The target is a GmrSD restriction endonucleases C-terminal domain-containing protein from Nitrosomonadales.

Target sequence: MASIPEKIFTQASEVDIDHIVPLAHAHRHGADSWTKKQRRAFANDFDNLVVVSDKTNHAKSDKALHEWLPPRKAYWCEYGKRWKHIKHKYQLISTQQEQAALNSLAKTCR

Starting minibinder: GRVSRPVVLPSGHRVTAEVDADRETVIVEVASDASPEAKRYARLAEAMLWQRVRGAGRPLSSEEQLQILIDLLKEMFQ

Predicted complex (target, then binder):
Amino acid sequence: MASIPEKIFTQASEVDIDHIVPLAHAHRHGADSWTKKQRRAFANDFDNLVVVSDKTNHAKSDKALHEWLPPRKAYWCEYGKRWKHIKHKYQLISTQQEQAALNSLAKTCR
Amino acid sequence: GRVSRPVVLPSGHRVTAEVDADRETVIVEVASDASPEAKRYARLAEAMLWQRVRGAGRPLSSEEQLQILIDLLKEMFQ
Repeated sequence: MASIPEKIFTQASEVDIDHIVPLAHAHRHGADSWTKKQRRAFANDFDNLVVVSDKTNHAKSDKALHEWLPPRKAYWCEYGKRWKHIKHKYQLISTQQEQAALNSLAKTCR
Repeated sequence: GRVSRPVVLPSGHRVTAEVDADRETVIVEVASDASPEAKRYARLAEAMLWQRVRGAGRPLSSEEQLQILIDLLKEMFQ
């Protein structure tokens, strides 16, 4: 059987685009030394972008994963993986608190 | 009106991009067995189109929106 296309209807209202690893967080953890080109690459990296509701975006702000987690627990495994991936890709500093949170989120993965 | 175009992306993914500026709808259809990453990029492309439309400073036609959407998809699916 050939693949069946999946249709997803999207309305413009109540959605926003946010960063997995926030720009302000990156600044505090190694990005303060970046060139403008490096900052732009980080800000526009599709790996670091996620579609969110306006409410979620305001609640998350610039918080790290030990300070805030997405409301859907089913997303926690993916969130941790994406956070870790971005911090590694850009050689950003991870604190002991972040590492402990990443380990905790990894336990939610199958 | 509604405009729709099947697109073969640089990665080899085949998607269908559809826009209707009058109804304010955008749809990127991916295969049901597409990877989670491909499905995520489809949703991201739809959302990014809306940011471009809102930031354009003028109404964009369905054809203009479709071209922007296709360009975004080509960047994501390299």

All structures and binding outcomes described here are computed rather than measured.

## Mutant V26E

V26E, in the binder's third strand, is predicted to bind far worse. Val26 has no persistent contact with the target, yet the mutant cannot be placed reliably against it. Glutamate is charged and favors strands less than valine does, so it may unsettle the binder's own fold. Valine stays.

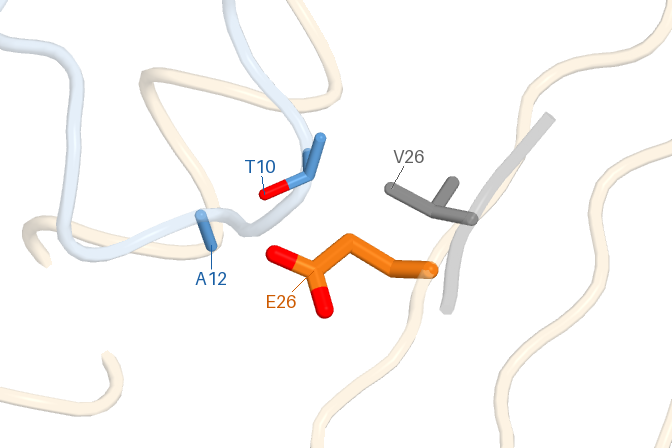
V26E, with the old side chain in gray, the new one in orange, and target residues Thr10 and Ala12 in blue. The close-ups each come from a single predicted structure, whose polar contacts are dashed; the text counts only contacts that most of the models share.

## Mutant I27W

I27W, in the same strand, leaves predicted binding about the same. Isoleucine only grazes target Ile8, whereas tryptophan lies against target Lys7 and Ile8, and binder Arg54 settles onto target Ala12. The added contact brings no clear advantage, and the change is dropped.

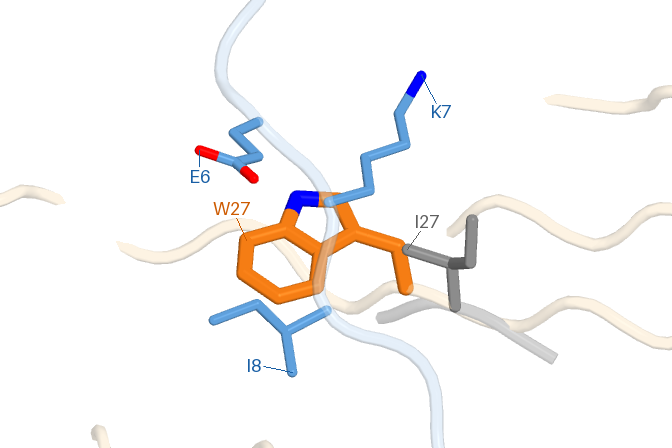
I27W beside target Glu6, Lys7 and Ile8.

## Mutant R54W

R54W, in the first helix, brings a large predicted loss. Arginine brushes target Ala12 and Val15, and with tryptophan no dependable complex emerges. Such light contacts explain little, though a rigid ring may fit poorly where a flexible, charged chain can reach water. Arginine is retained.

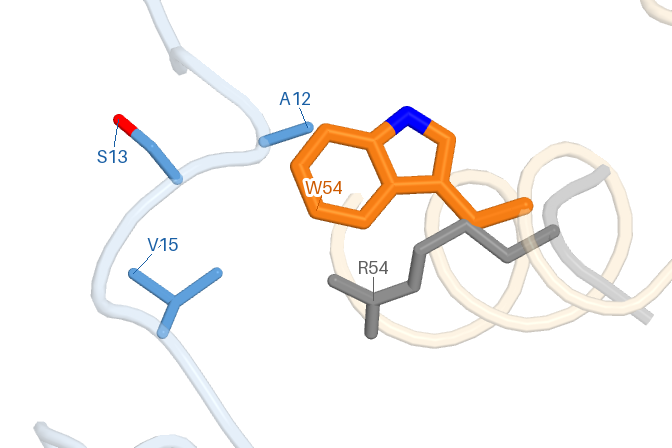
R54W laid onto the earlier design's pose, with target Ala12, Ser13 and Val15.

## Mutant K39L

With K39L, in the first helix, predicted binding is essentially unchanged. Lysine has no stable partner, while leucine rests against target Glu6. The binder's third strand gains contacts with target Lys7, Thr10 and Gln11, and binder Glu37 escapes the like charge of target Asp47. However, binder Tyr41 loses its hold on target Phe46 and Asp47. These shifts may cancel, and lysine stays.

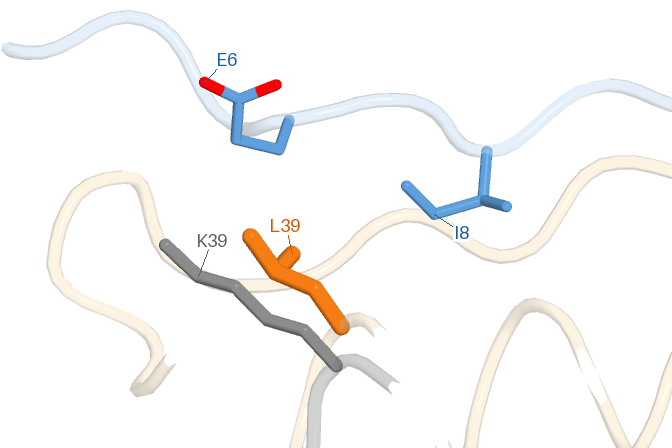
K39L near target Glu6 and Ile8.

## Mutant T25E

T25E, in the third strand, gives neither a predicted gain nor a loss. Glutamate lies more fully against target Phe9 than threonine does. Binder Ile27 also reaches that ring, and binder Arg40 forms a salt bridge with target Glu78. Losing a strand-favoring threonine may offset these additions, and the change is set aside.

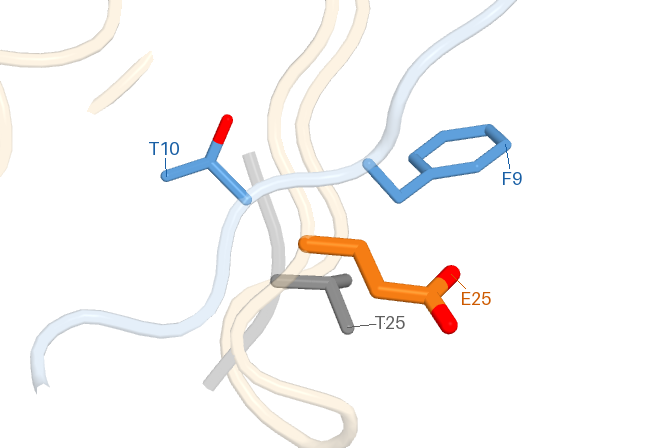
T25E with target Phe9 and Thr10.

## Mutant V7A

V7A, in the first strand, is predicted to bind about as well as the working design. Neither side chain keeps contact with the target, which fits the neutral result. Valine remains.

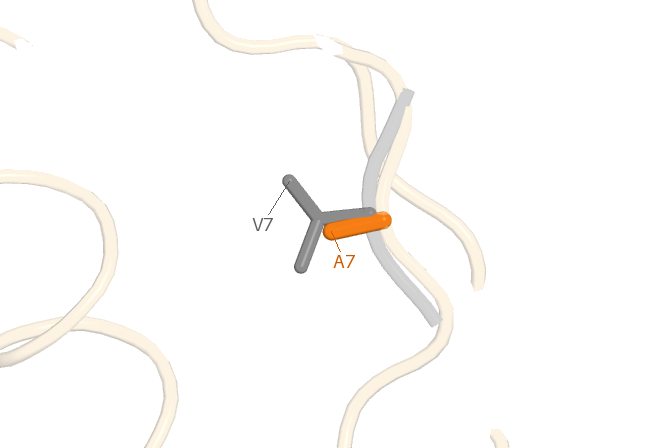
V7A, with the old binder laid onto the new pose and no target residue close enough to draw.

## Mutant A47I

A47I, in the first helix, is predicted to bind much worse. Alanine's methyl group nestles against target Ile17 and Val51, while the mutant has no well-defined binding mode. Isoleucine is also nonpolar, so lack of room is the likely problem. Alanine is kept.

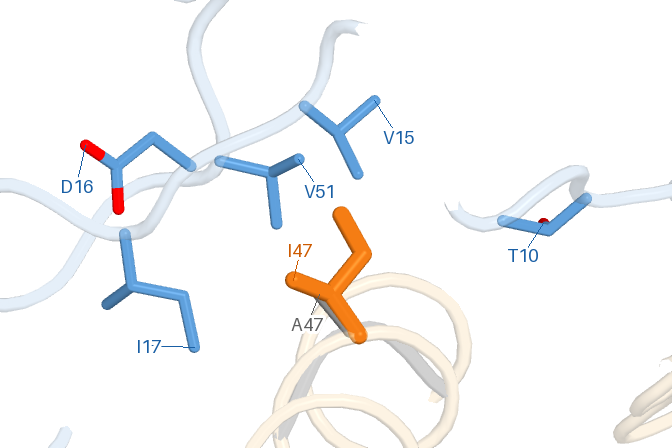
A47I laid onto the earlier design's pose, among target Thr10, Val15, Asp16, Ile17 and Val51.

## Mutant W50F

W50F, in the first helix, yields a predicted gain. Tryptophan leans on target Ala12 alone, whereas phenylalanine spans target Thr10, Gln11 and Ala12. Binder Val26 gains a backbone hydrogen bond with target Thr10, binder Ile27 meets target Phe9, and binder Glu18 forms a salt bridge with target Lys7, although binder Tyr41 eases off target Phe46. The smaller ring may let the binder sit closer to the target's strand. This mutant becomes the working design.

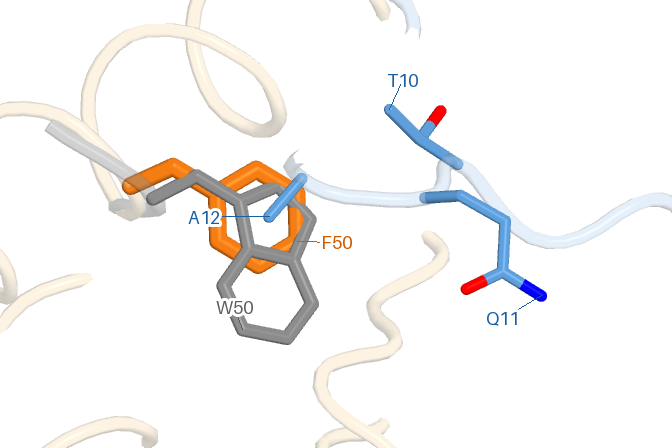
W50F alongside target Thr10, Gln11 and Ala12.

## Mutant A47F

A47F produces a large predicted loss. Alanine's fit against target Ile17 and Val51 gives way to an uncertain arrangement of the two chains. As with isoleucine, the extra bulk probably holds the first helix away from the target. The working design keeps alanine.

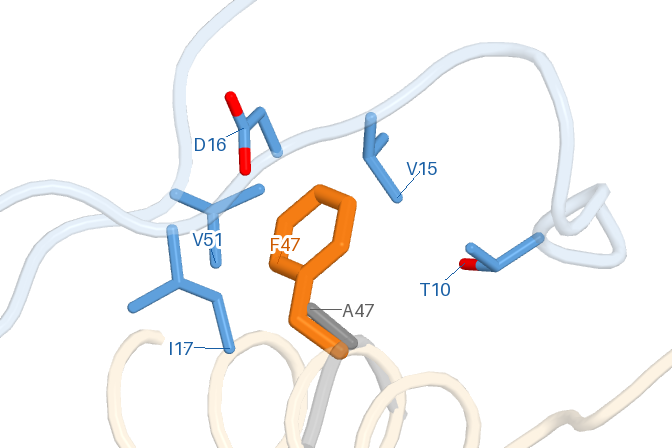
A47F laid onto the earlier design's pose, with target Thr10, Val15, Asp16, Ile17 and Val51.

## Mutant Y41L

Y41L, in the first helix, is predicted to bind better. In the working design, tyrosine only skims target Phe46 and Asp47, and leucine skims Phe46 alone. Next door, binder Arg40 gains a hydrogen bond to the backbone of target Leu49. Leucine's own contact hardly explains the result, but a smaller, helix-favoring residue may help its neighbor settle. The change is carried forward with W50F.

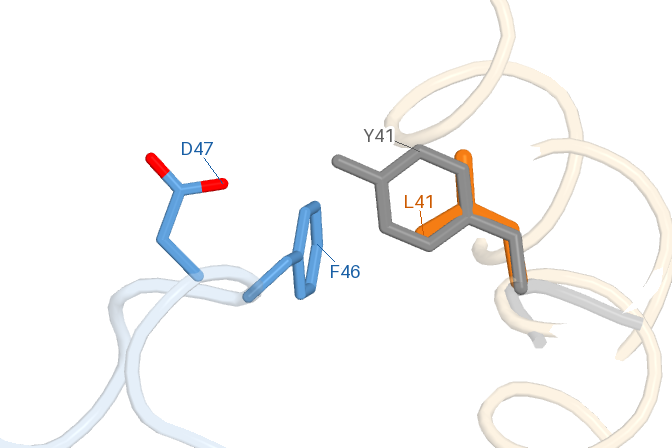
Y41L beside target Phe46 and Asp47.

## Mutant I27T

For I27T, the predicted loss is large. Binder Ile27 now rests on target Phe9, and with threonine the complex is no longer modelled convincingly. Threonine is similarly branched but smaller and polar. Since tryptophan is tolerated in the starting design, ample nonpolar surface may matter more here than exact shape. Isoleucine stays.

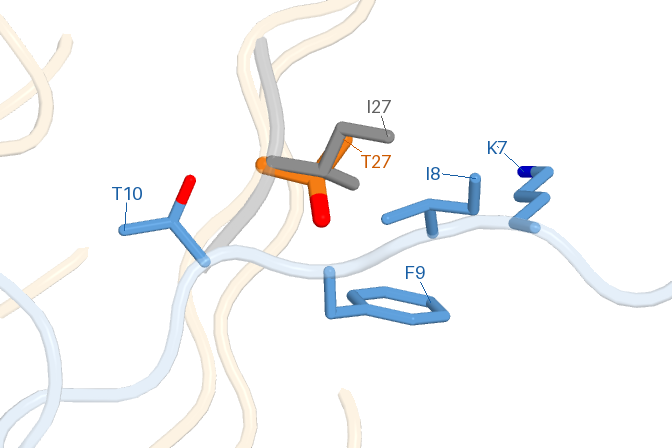
I27T laid onto the earlier design's pose, along target Lys7, Ile8, Phe9 and Thr10.

## Mutant E75Y

E75Y, in the second helix, is predicted to bind far worse. Glutamate lies against target Phe46, while the mutant finds no reliable position. Two aromatic rings can pair well, but tyrosine may crowd a ring already flanked by binder Leu44, Met48 and Met76. Glutamate is retained.

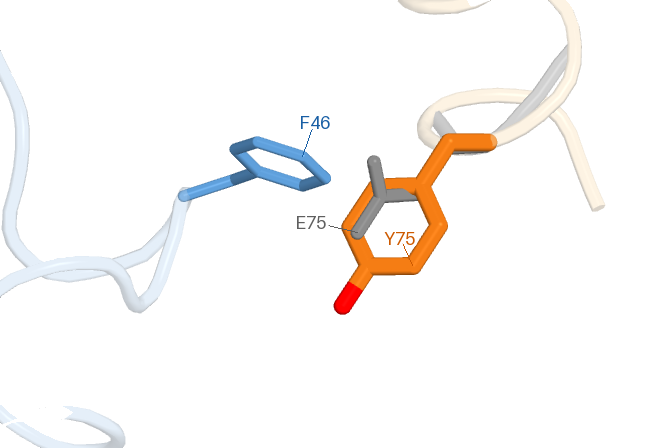
E75Y laid onto the earlier design's pose, next to target Phe46.

## Mutant L44V

L44V, in the first helix, leads to a steep predicted loss. Leucine reaches into a hydrophobic patch formed by target Ile17, Phe46, Leu49 and Val51, and with valine the binder's placement becomes doubtful. Valine is shorter and less suited to a helix, so it probably cannot fill this space. Leucine remains.

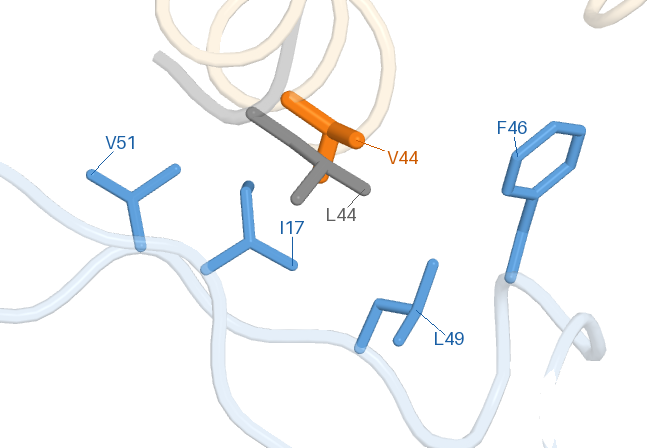
L44V among target Ile17, Phe46, Leu49 and Val51.

## Mutant G55R

G55R, late in the first helix, is predicted to bind much worse. Glycine has no lasting target contact and the mutant gives no trustworthy complex, so contacts offer no explanation. The backbone here may need a shape that glycine adopts most easily. The change is discarded.

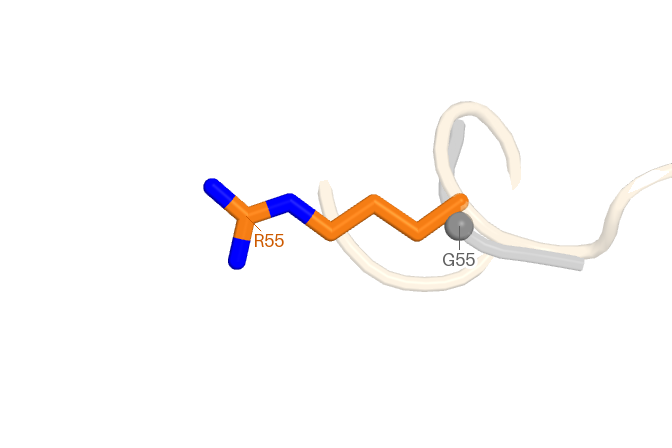
G55R laid onto the earlier design's pose, with no target residue near enough to draw.

## Mutant E24L

E24L, in the third strand, causes a large predicted loss. The backbone of binder Glu24 hydrogen-bonds to that of target Ala12, whereas the mutant's position is unresolved. Leucine could make the same bond, so the cause is unclear, though losing a polar side chain may disturb this end of the strand. Glutamate stays.

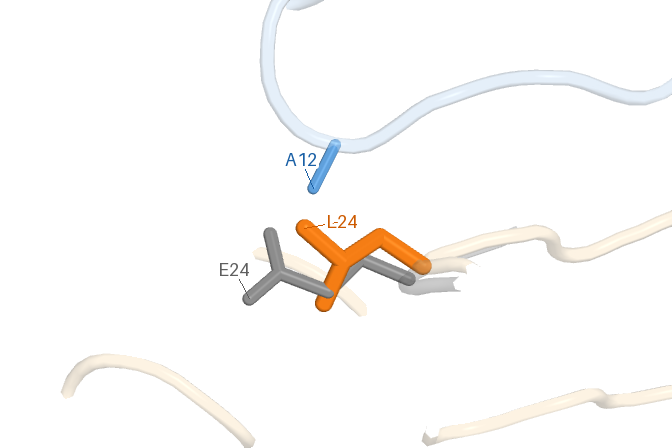
E24L laid onto the earlier design's pose, near target Ala12.

## Mutant A42I

A42I, in the first helix, gives a predicted gain. Alanine makes no regular contact, but isoleucine reaches target Ile8. Binder Val28 and Val30 gain backbone hydrogen bonds with target Ile8 and Glu6, respectively, and the backbone of binder Arg23 bonds to target Gln11. In exchange, binder Glu18 leaves target Lys7 and Phe9, and binder Phe50 leaves target Gln11. The new hydrophobic contact plausibly steadies the target's strand and lets the backbones pair over a longer stretch. The change joins the working design.

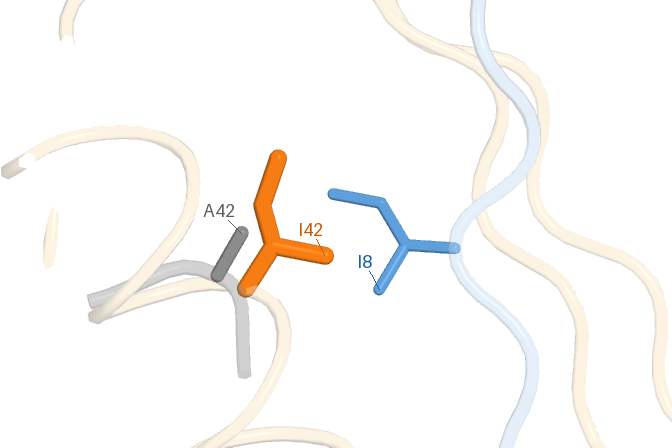
A42I with target Ile8.

## Mutant Q51E

Q51E, in the first helix, makes little difference to predicted binding. Both side chains lie against target Ile17, suggesting that their shared shape matters more than charge. Glutamine is kept.

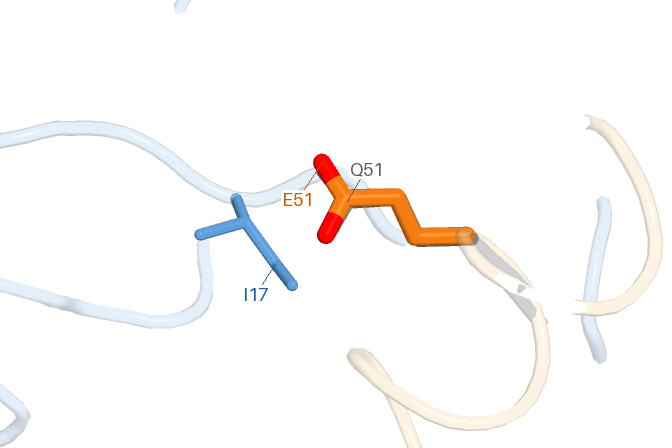
Q51E next to target Ile17.

## The resulting design

The best design carries Y41L+A42I+W50F and is predicted to bind far better than the start, with a confidently modelled interface.

Final sequence: GRVSRPVVLPSGHRVTAEVDADRETVIVEVASDASPEAKRLIRLAEAMLFQRVRGAGRPLSSEEQLQILIDLLKEMFQ

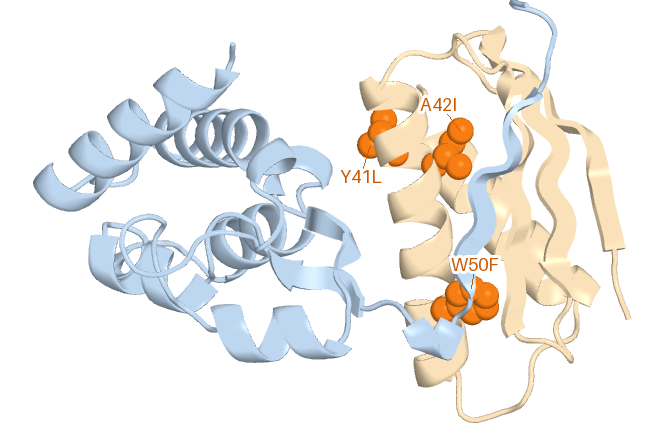
The whole final complex, with the target in pale blue, the binder in pale orange, and side chains that differ from the start as orange spheres.

## What the target wants

The predictions favor a binder that pairs a strand with the target and lays a helix across its hydrophobic patch. Binder Glu24, Val26, Val28, Val30 and Ser32 bond backbone to backbone with target Ala12, Thr10, Ile8, Glu6 and Ile4, respectively. Nonpolar side chains support this pairing: a sizeable one at binder position 27 against target Phe9, isoleucine at 42 against target Ile8, and phenylalanine rather than tryptophan at 50 against target Thr10 and Ala12.

At the patch of target Ile17, Phe46, Leu49 and Val51, the predictions favor leucine's reach at binder position 44 and alanine's small size at 47, with Met48, Glu75 and Met76 alongside. Binder Arg40 adds hydrogen bonds to the target's backbone, and leucine is preferred to tyrosine beside it at 41.

The same predictions argue against added bulk at binder position 47, valine at 44, threonine at 27, tryptophan at 54 and tyrosine at 75. They also favor keeping binder Glu24, Val26 and Gly55, where the replacements tried cost more than the side-chain contacts would suggest.